# Mutating an antibody Fv against a Clostridiales putative Se/S carrier protein-like domain

Target, a putative Se/S carrier protein-like domain-containing protein from a Clostridiales bacterium: MYKDISLFMPRRKVMEYVVAAFRSRASVVAFYEYLRNRRVNAEIVNTPKEAGVGCGLSVKFSPRIFVYVKNAVFSSGIKNFAGFFLVKTVAGRRFVKSI

Starting Fv: VH: QVQLVQSGAEVKKPGSSVKVSCKASGGSIRNLAISWVRQAPGQGLEWMGWILPILDLTNYAQKFQGRVIITADESSNTAYMELNSLKSEDTAVYYCAKLNVLVDKRPGPGPVYALDIWGQGTMVTVSS VL: DIVLTQTPLSLPVSLGDQASISCRSSQSLDDGYGGIYLHWYLQKPGQSPKLLIYKTSNRASGVPDRFSGSGSGTDFTLKISRVEAEDLGVYFCSQVDMNPRTTFGAGTKLELK

In silico complex, binder last:
Amino acid sequence: MYKDISLFMPRRKVMEYVVAAFRSRASVVAFYEYLRNRRVNAEIVNTPKEAGVGCGLSVKFSPRIFVYVKNAVFSSGIKNFAGFFLVKTVAGRRFVKSI
Amino acid sequence: QVQLVQSGAEVKKPGSSVKVSCKASGGSIRNLAISWVRQAPGQGLEWMGWILPILDLTNYAQKFQGRVIITADESSNTAYMELNSLKSEDTAVYYCAKLNVLVDKRPGPGPVYALDIWGQGTMVTVSS
Amino acid sequence: DIVLTQTPLSLPVSLGDQASISCRSSQSLDDGYGGIYLHWYLQKPGQSPKLLIYKTSNRASGVPDRFSGSGSGTDFTLKISRVEAEDLGVYFCSQVDMNPRTTFGAGTKLELK
Repeated sequence: MYKDISLFMPRRKVMEYVVAAFRSRASVVAFYEYLRNRRVNAEIVNTPKEAGVGCGLSVKFSPRIFVYVKNAVFSSGIKNFAGFFLVKTVAGRRFVKSI
Repeated sequence: QVQLVQSGAEVKKPGSSVKVSCKASGGSIRNLAISWVRQAPGQGLEWMGWILPILDLTNYAQKFQGRVIITADESSNTAYMELNSLKSEDTAVYYCAKLNVLVDKRPGPGPVYALDIWGQGTMVTVSS
Repeated sequence: DIVLTQTPLSLPVSLGDQASISCRSSQSLDDGYGGIYLHWYLQKPGQSPKLLIYKTSNRASGVPDRFSGSGSGTDFTLKISRVEAEDLGVYFCSQVDMNPRTTFGAGTKLELK
């Protein structure tokens, strides 16, 4: 008897994103607005607890534009930057790595 | 100052593969975004794809999806482009180039992607 | 994908002439389109392309002021006020989007009459 296809195709959707963490909520909002004004896809999210830095909020964006966003932190002049973190979700488990 | 130096010219038969190297100096390949662009004789420039080693990411042009493999080796500070199932139409000069983000010093539209530093090119000839 | 259309494809000149090269994009490229801007490259005979103008009008390091870029929206122009022998070669317009994917115009060959 053929089993449910979902059991043979594991839900190993690897969800990856990068967050830019800041030490103040004002900086997070300012950086989000900086990116939004340039039509860069980004959103404000809770900082992953594993990061251990920042104000609890971060700016989330696609890893594909990492080089752009990294340089945008410098060019925006926004203060209190605390780091970039790669976030992966594999089979419902979250892994966080400082970049 | 980052520099990109590519492997030498190659002559290949149809159906074979080629792997072109692009060695970085003046910076770690891990921290670079490297694009590959080709130019058939007398023709324009054609983007093939890029790699961002620090995040283990690649992106390929639709035309080359399934035939191109772009990799990087941090220990040798070298990026590679492998093109499989070669045809005579693949005869071209293959370039690696650094994908960078350029900014103005003055207030303005902000950062922008550009290919700023190019390797010297590698001629690949596919002939029977 | 963003298509770039260059005109002319061949531009015969005499040394000392002004030269003007046009690039038209299939989509607006001003700062309101996801941070996508138009760039110009020069490929001299036997050489790799070199960045000439970035973000429409900014000269790259070492580029003489006889080169100027202008334009907005979908229409962009590269001008050379007085062509010198070292300016001969093929000029490409180019853009990198936020994917990022790169496209090039077909090129304009600047050559002696």

The site centred on the target's helical stretch around Phe66, Val67 and Tyr68, preceded by a loop carrying Pro63 and Arg64. In the starting model, CDR-H2 covered a hydrophobic patch formed by Pro63, Phe66, Val67, Leu86 and Ile99. CDR-H3 lay against Tyr68 and reached Arg38, while CDR-L3 hydrogen-bonded to Arg64.

Antibody residues are labelled VH or VL and numbered sequentially along each chain; unlabelled residues belong to the target. Each mutant was made from, and compared with, the best design so far, called the template. All structures were models, and every effect on binding came from a computed interface score rather than an experiment.

## VH leucine 102 to arginine

Changing VH leucine 102 to arginine gave a mutant inferior by the score. This CDR-H3 leucine had made no steady contact. The arginine only grazed Tyr68 and Asn71, and the Fv adopted a different pose, so the long, charged side chain may have disturbed how the loop sat.

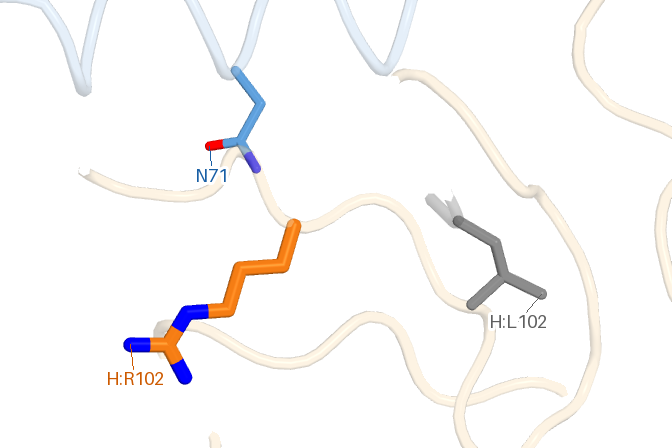
VH leucine 102 to arginine near Asn71, with the template laid onto the new pose, the old side chain gray, the new one orange and the target blue. Each close-up shows one of several predicted models, with close polar atoms joined by dashes; the description keeps to bonds found in a majority of the models.

## VH proline 111 to phenylalanine and VL glycine 34 to aspartate

VH proline 111 to phenylalanine, together with VL glycine 34 to aspartate, was predicted to destabilize the complex greatly. The CDR-H3 proline had packed against Tyr68 and Ala72 and hydrogen-bonded to Tyr68 through its backbone. The CDR-L1 glycine had brushed Arg38 and Arg39. The mutant could not be placed reliably. Both mutations added bulk and changed backbone preferences, and either could have been responsible.

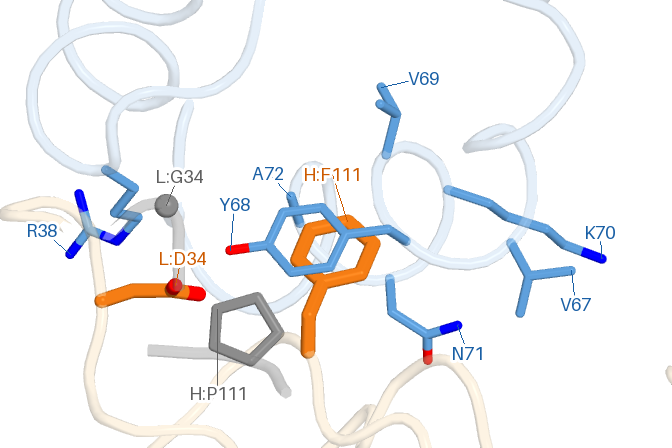
VH proline 111 to phenylalanine and VL glycine 34 to aspartate, overlaid on the template pose near Arg38, Tyr68 and Ala72.

## VH leucine 57 to isoleucine and VL asparagine 99 to threonine

With VH leucine 57 changed to isoleucine and VL asparagine 99 to threonine, the modelled interaction got weaker. In CDR-H2, the isoleucine kept the packing on Pro63 but lost that on Arg64. In CDR-L3, the shorter threonine gave up the hydrogen bond to Arg64. VH Pro111 also lost its bond to Tyr68. Loosening Arg64 from two sides probably contributed, although neither mutation was tested alone.

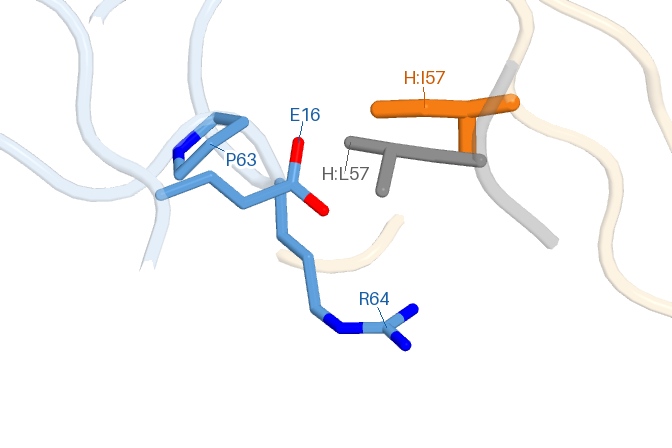
VH leucine 57 to isoleucine beside Glu16, Pro63 and Arg64.

## VL glycine 35 to tyrosine and VL asparagine 99 to glutamine

Mutating VL glycine 35 to tyrosine and VL asparagine 99 to glutamine left the score essentially unchanged. The CDR-L1 glycine had only skimmed Arg38 and Tyr68, whereas the tyrosine packed against Arg39 and hydrogen-bonded to its backbone. Glutamine, another amide, preserved the bond to Arg64. The extra contacts brought no net gain, and the starting Fv remained the template.

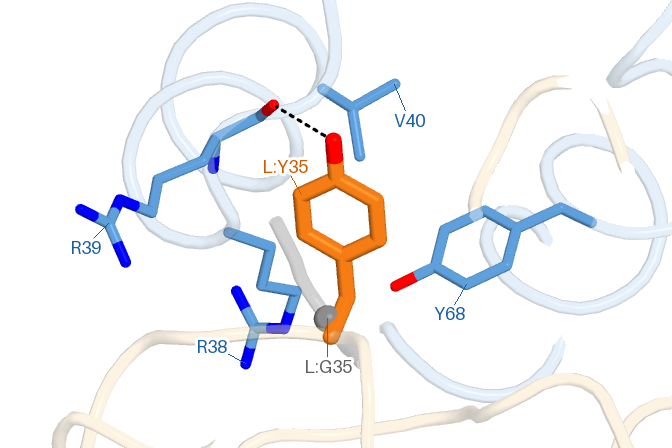
VL glycine 35 to tyrosine among Arg38, Arg39, Val40 and Tyr68.

## VH leucine 55 to asparagine and VL asparagine 99 to aspartate

The mutant combining VH leucine 55 to asparagine with VL asparagine 99 to aspartate was far inferior by the score. No dependable pose emerged. The leucine had sat among Pro63, Phe66, Leu86 and Ile99, where a polar amide would shed water with little compensation. Aspartate could in principle have paired with Arg64, so the leucine's loss seemed the likelier cause, though this was not isolated.

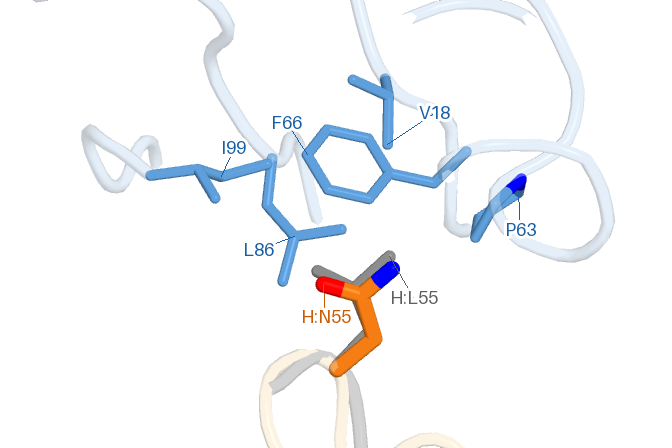
VH leucine 55 to asparagine, overlaid on the template pose by Pro63, Phe66, Leu86 and Ile99.

## VH alanine 33 to valine and VH aspartate 104 to serine

The modelled interaction got stronger when VH alanine 33 became valine and VH aspartate 104 became serine. The CDR-H1 alanine had scarcely reached Val67, and the larger valine packed against it. Neither residue at VH 104, in CDR-H3, made steady contact. Elsewhere, VH Arg30 no longer lay near the like-charged Lys97, while VL Met98 lost its packing on Val40 and Ile65. Better hydrophobic filling was plausible, but credit belonged to the pair, which entered the template.

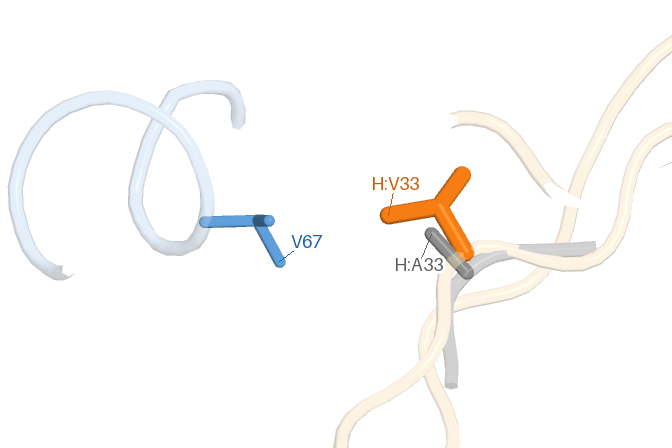
VH alanine 33 to valine next to Val67.

## VL glycine 32 to histidine and VL glycine 34 to serine

Taking VL glycine 32 to histidine and VL glycine 34 to serine made the modelled interaction much weaker. Both glycines had lightly touched Arg39, and the second also Arg38. The mutant had no convincing pose. Such faint contacts explained little, but CDR-L1 may have needed a glycine's backbone freedom or small size.

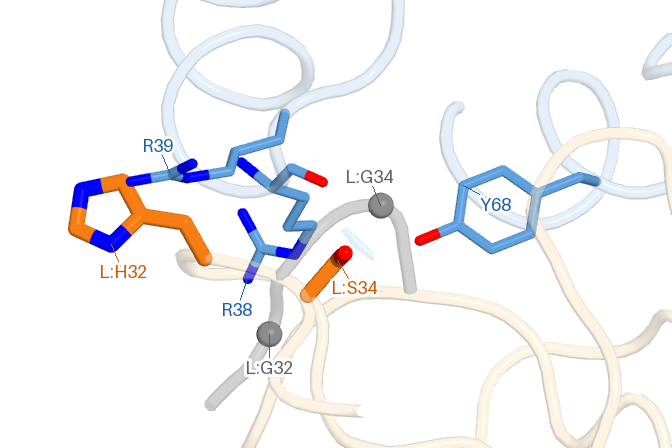
VL glycine 32 to histidine and VL glycine 34 to serine, overlaid on the template pose near Arg38, Arg39 and Tyr68.

## VH lysine 105 to proline

VH lysine 105 to proline was predicted to stabilize the complex. The lysine had made no steady contact, whereas the proline's backbone hydrogen-bonded to Arg38. New packing appeared between VH Val103 and Ser75, and between VL Asn99 and Arg64. Proline probably stiffened CDR-H3 in a useful shape, and it also removed a positive charge near a basic surface. This mutant became the template.

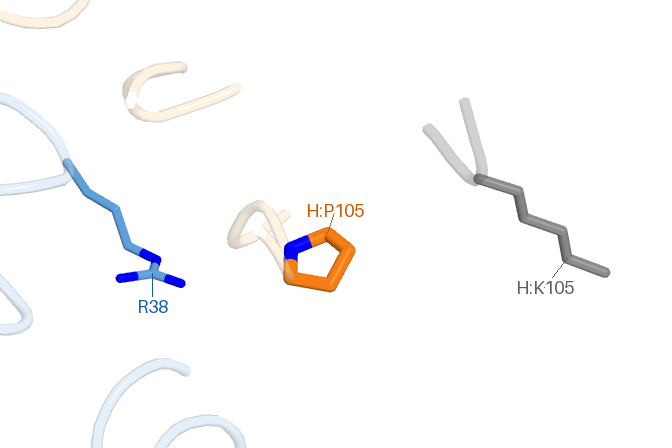
VH lysine 105 to proline beside Arg38, with the template laid onto the new pose.

## VH valine 101 to tryptophan and VL tyrosine 33 to histidine

By the score, VH valine 101 to tryptophan with VL tyrosine 33 to histidine was markedly inferior. The CDR-H3 valine had packed on Val67 and Tyr68, with a backbone hydrogen bond to Asn71, while the CDR-L1 tyrosine had just brushed Arg39. The mutant's placement was uncertain. An indole may have been too large for the valine's space, though the histidine could also have contributed.

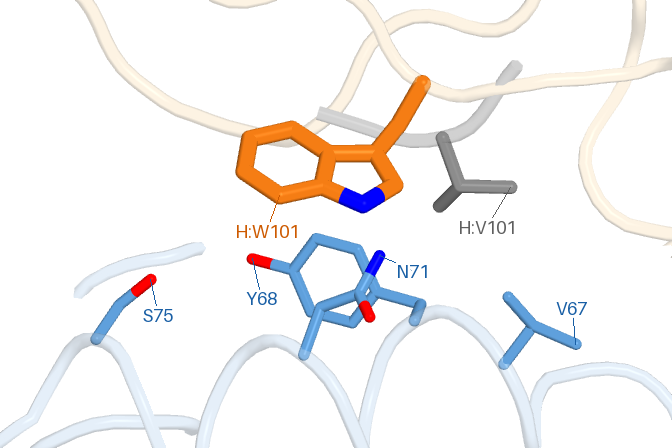
VH valine 101 to tryptophan, overlaid on the template pose against Val67, Tyr68 and Asn71.

## VH arginine 106 to glutamate

A large destabilization was predicted for VH arginine 106 to glutamate. This CDR-H3 arginine had made only glancing contact with Arg38, so reversing its charge might have been expected to help. Instead, no reliable pose was found, a result the contacts did not explain.

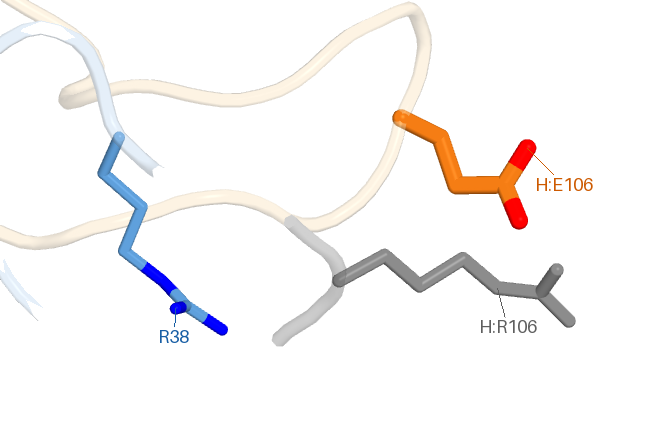
VH arginine 106 to glutamate, overlaid on the template pose near Arg38.

## VH leucine 102 to arginine on the updated template

On the updated template, VH leucine 102 to arginine made the modelled interaction far weaker. The leucine now grazed Tyr68, the arginine made no steady contact, and the pose changed again. Seen in two backgrounds, this suggested an effect on loop placement more than the loss of direct contact.

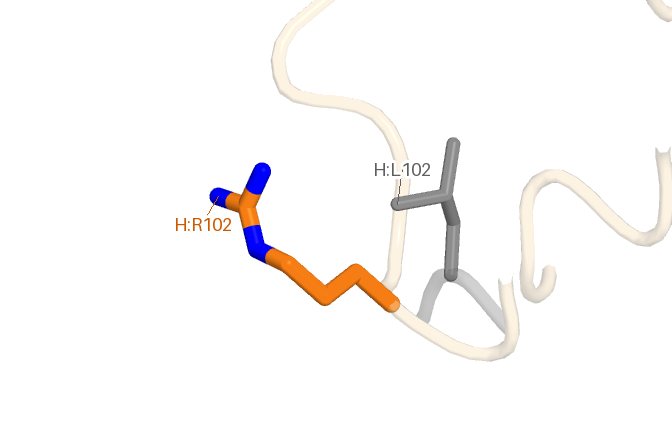
VH leucine 102 to arginine, with the template laid onto the new pose and no target residue close enough to draw.

## VH tyrosine 113 to phenylalanine

Changing VH tyrosine 113 to phenylalanine produced a mutant superior by the score. Both rings at this CDR-H3 position touched Ile65 and Tyr68 only lightly, and VL Asn99 lost its packing on Arg64, so the contacts did not account for the gain. Removing a hydroxyl may have lowered the cost of shielding the ring from water. The mutation joined the template.

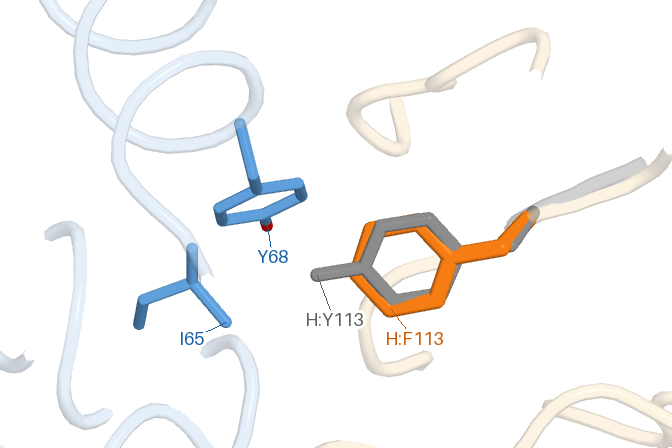
VH tyrosine 113 to phenylalanine near Ile65 and Tyr68.

## VH isoleucine 54 to leucine and VH leucine 102 to valine

VH isoleucine 54 to leucine, paired with VH leucine 102 to valine, was predicted to destabilize the complex severely. The CDR-H2 isoleucine had packed against Phe66 and Ile99, and the leucine had skimmed Tyr68. No trustworthy pose remained. Both mutations preserved hydrophobicity but altered branching, suggesting that shape mattered at one position or both.

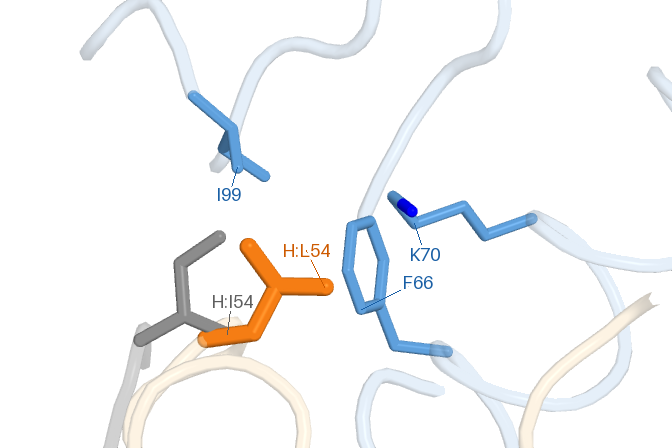
VH isoleucine 54 to leucine, overlaid on the template pose by Phe66, Lys70 and Ile99.

## VH proline 105 to glycine

The modelled interaction weakened sharply with VH proline 105 to glycine. In this template the proline only brushed Arg38; the glycine made no steady contact, and the pose shifted. Glycine, like proline, lacks the original lysine's charge, so the result pointed to backbone restraint as proline's likely contribution.

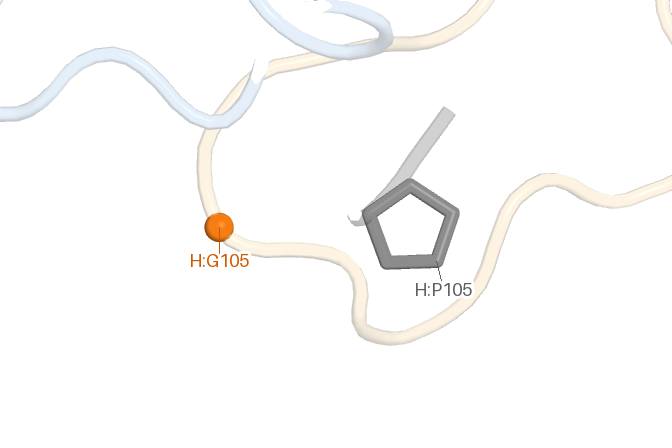
VH proline 105 to glycine, with the template laid onto the new pose and no target residue close enough to draw.

## VH valine 101 to tryptophan alone

On its own, VH valine 101 to tryptophan was greatly inferior by the score. The valine's packing on Val67 and Tyr68 and its backbone bond to Asn71 gave way to a different pose, with tryptophan against Lys70 and Phe74. The indole apparently could not fit the original space, and this mutation could alone have explained the earlier double mutant's decline.

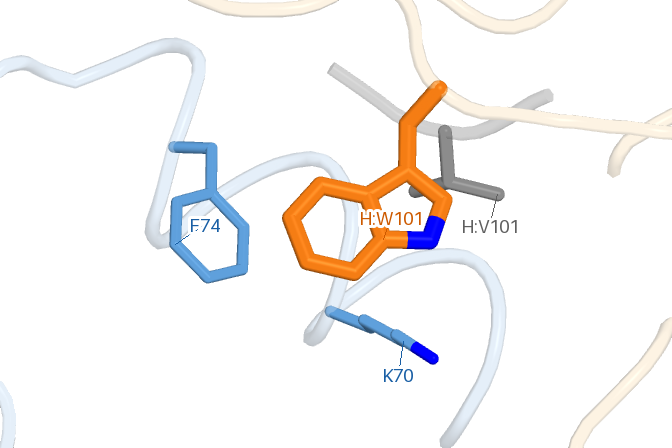
VH valine 101 to tryptophan against Lys70 and Phe74, with the template laid onto the new pose.

## The final design

The best design carried VH alanine 33 to valine, aspartate 104 to serine, lysine 105 to proline and tyrosine 113 to phenylalanine, with VL unchanged. It was far superior to the start by the score, and its interface was predicted with confidence.

Final Fv: VH: QVQLVQSGAEVKKPGSSVKVSCKASGGSIRNLVISWVRQAPGQGLEWMGWILPILDLTNYAQKFQGRVIITADESSNTAYMELNSLKSEDTAVYYCAKLNVLVSPRPGPGPVFALDIWGQGTMVTVSS VL: DIVLTQTPLSLPVSLGDQASISCRSSQSLDDGYGGIYLHWYLQKPGQSPKLLIYKTSNRASGVPDRFSGSGSGTDFTLKISRVEAEDLGVYFCSQVDMNPRTTFGAGTKLELK

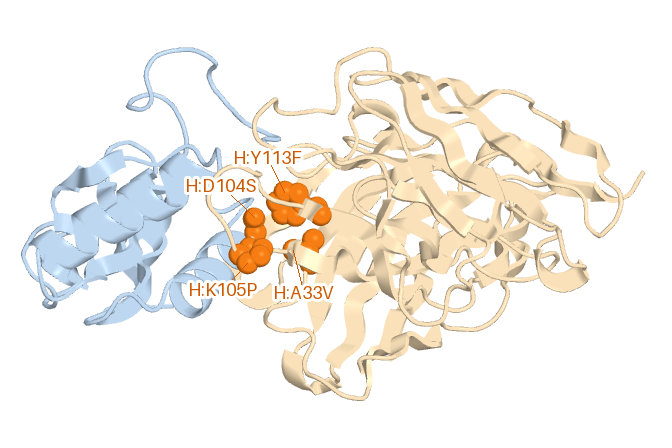
The whole final complex, with the target pale blue, the Fv pale orange and the side chains that differ from the start as orange spheres.

## What this target wants

The predictions favored hydrophobic cover for Pro63, Phe66, Val67 and Ile99, supplied by VH Leu52, Ile54, Leu55 and Leu57. Arg64 was held by packing from VH Trp50, VH Leu57 and VL Pro100, and by a hydrogen bond from an amide at VL 99. Tyr68 was surrounded by compact nonpolar residues: VH Val101, Val103 and Pro111.

They also favored a restrained CDR-H3, with proline at VH 105 and phenylalanine at VH 113. In the final model, that loop met Asn37, Arg38 and Arg39 with backbone hydrogen bonds from VH Ser104 and Gly108. Valine at VH 33 and serine at VH 104 were supported only as a pair.

The predictions argued against tryptophan at VH 101, arginine at VH 102, glycine at VH 105 and glutamate at VH 106. Less certainly, because the evidence came from double mutants, they discouraged altering the CDR-H2 aliphatic residues, VH Pro111 or the glycines at VL 32 and 34.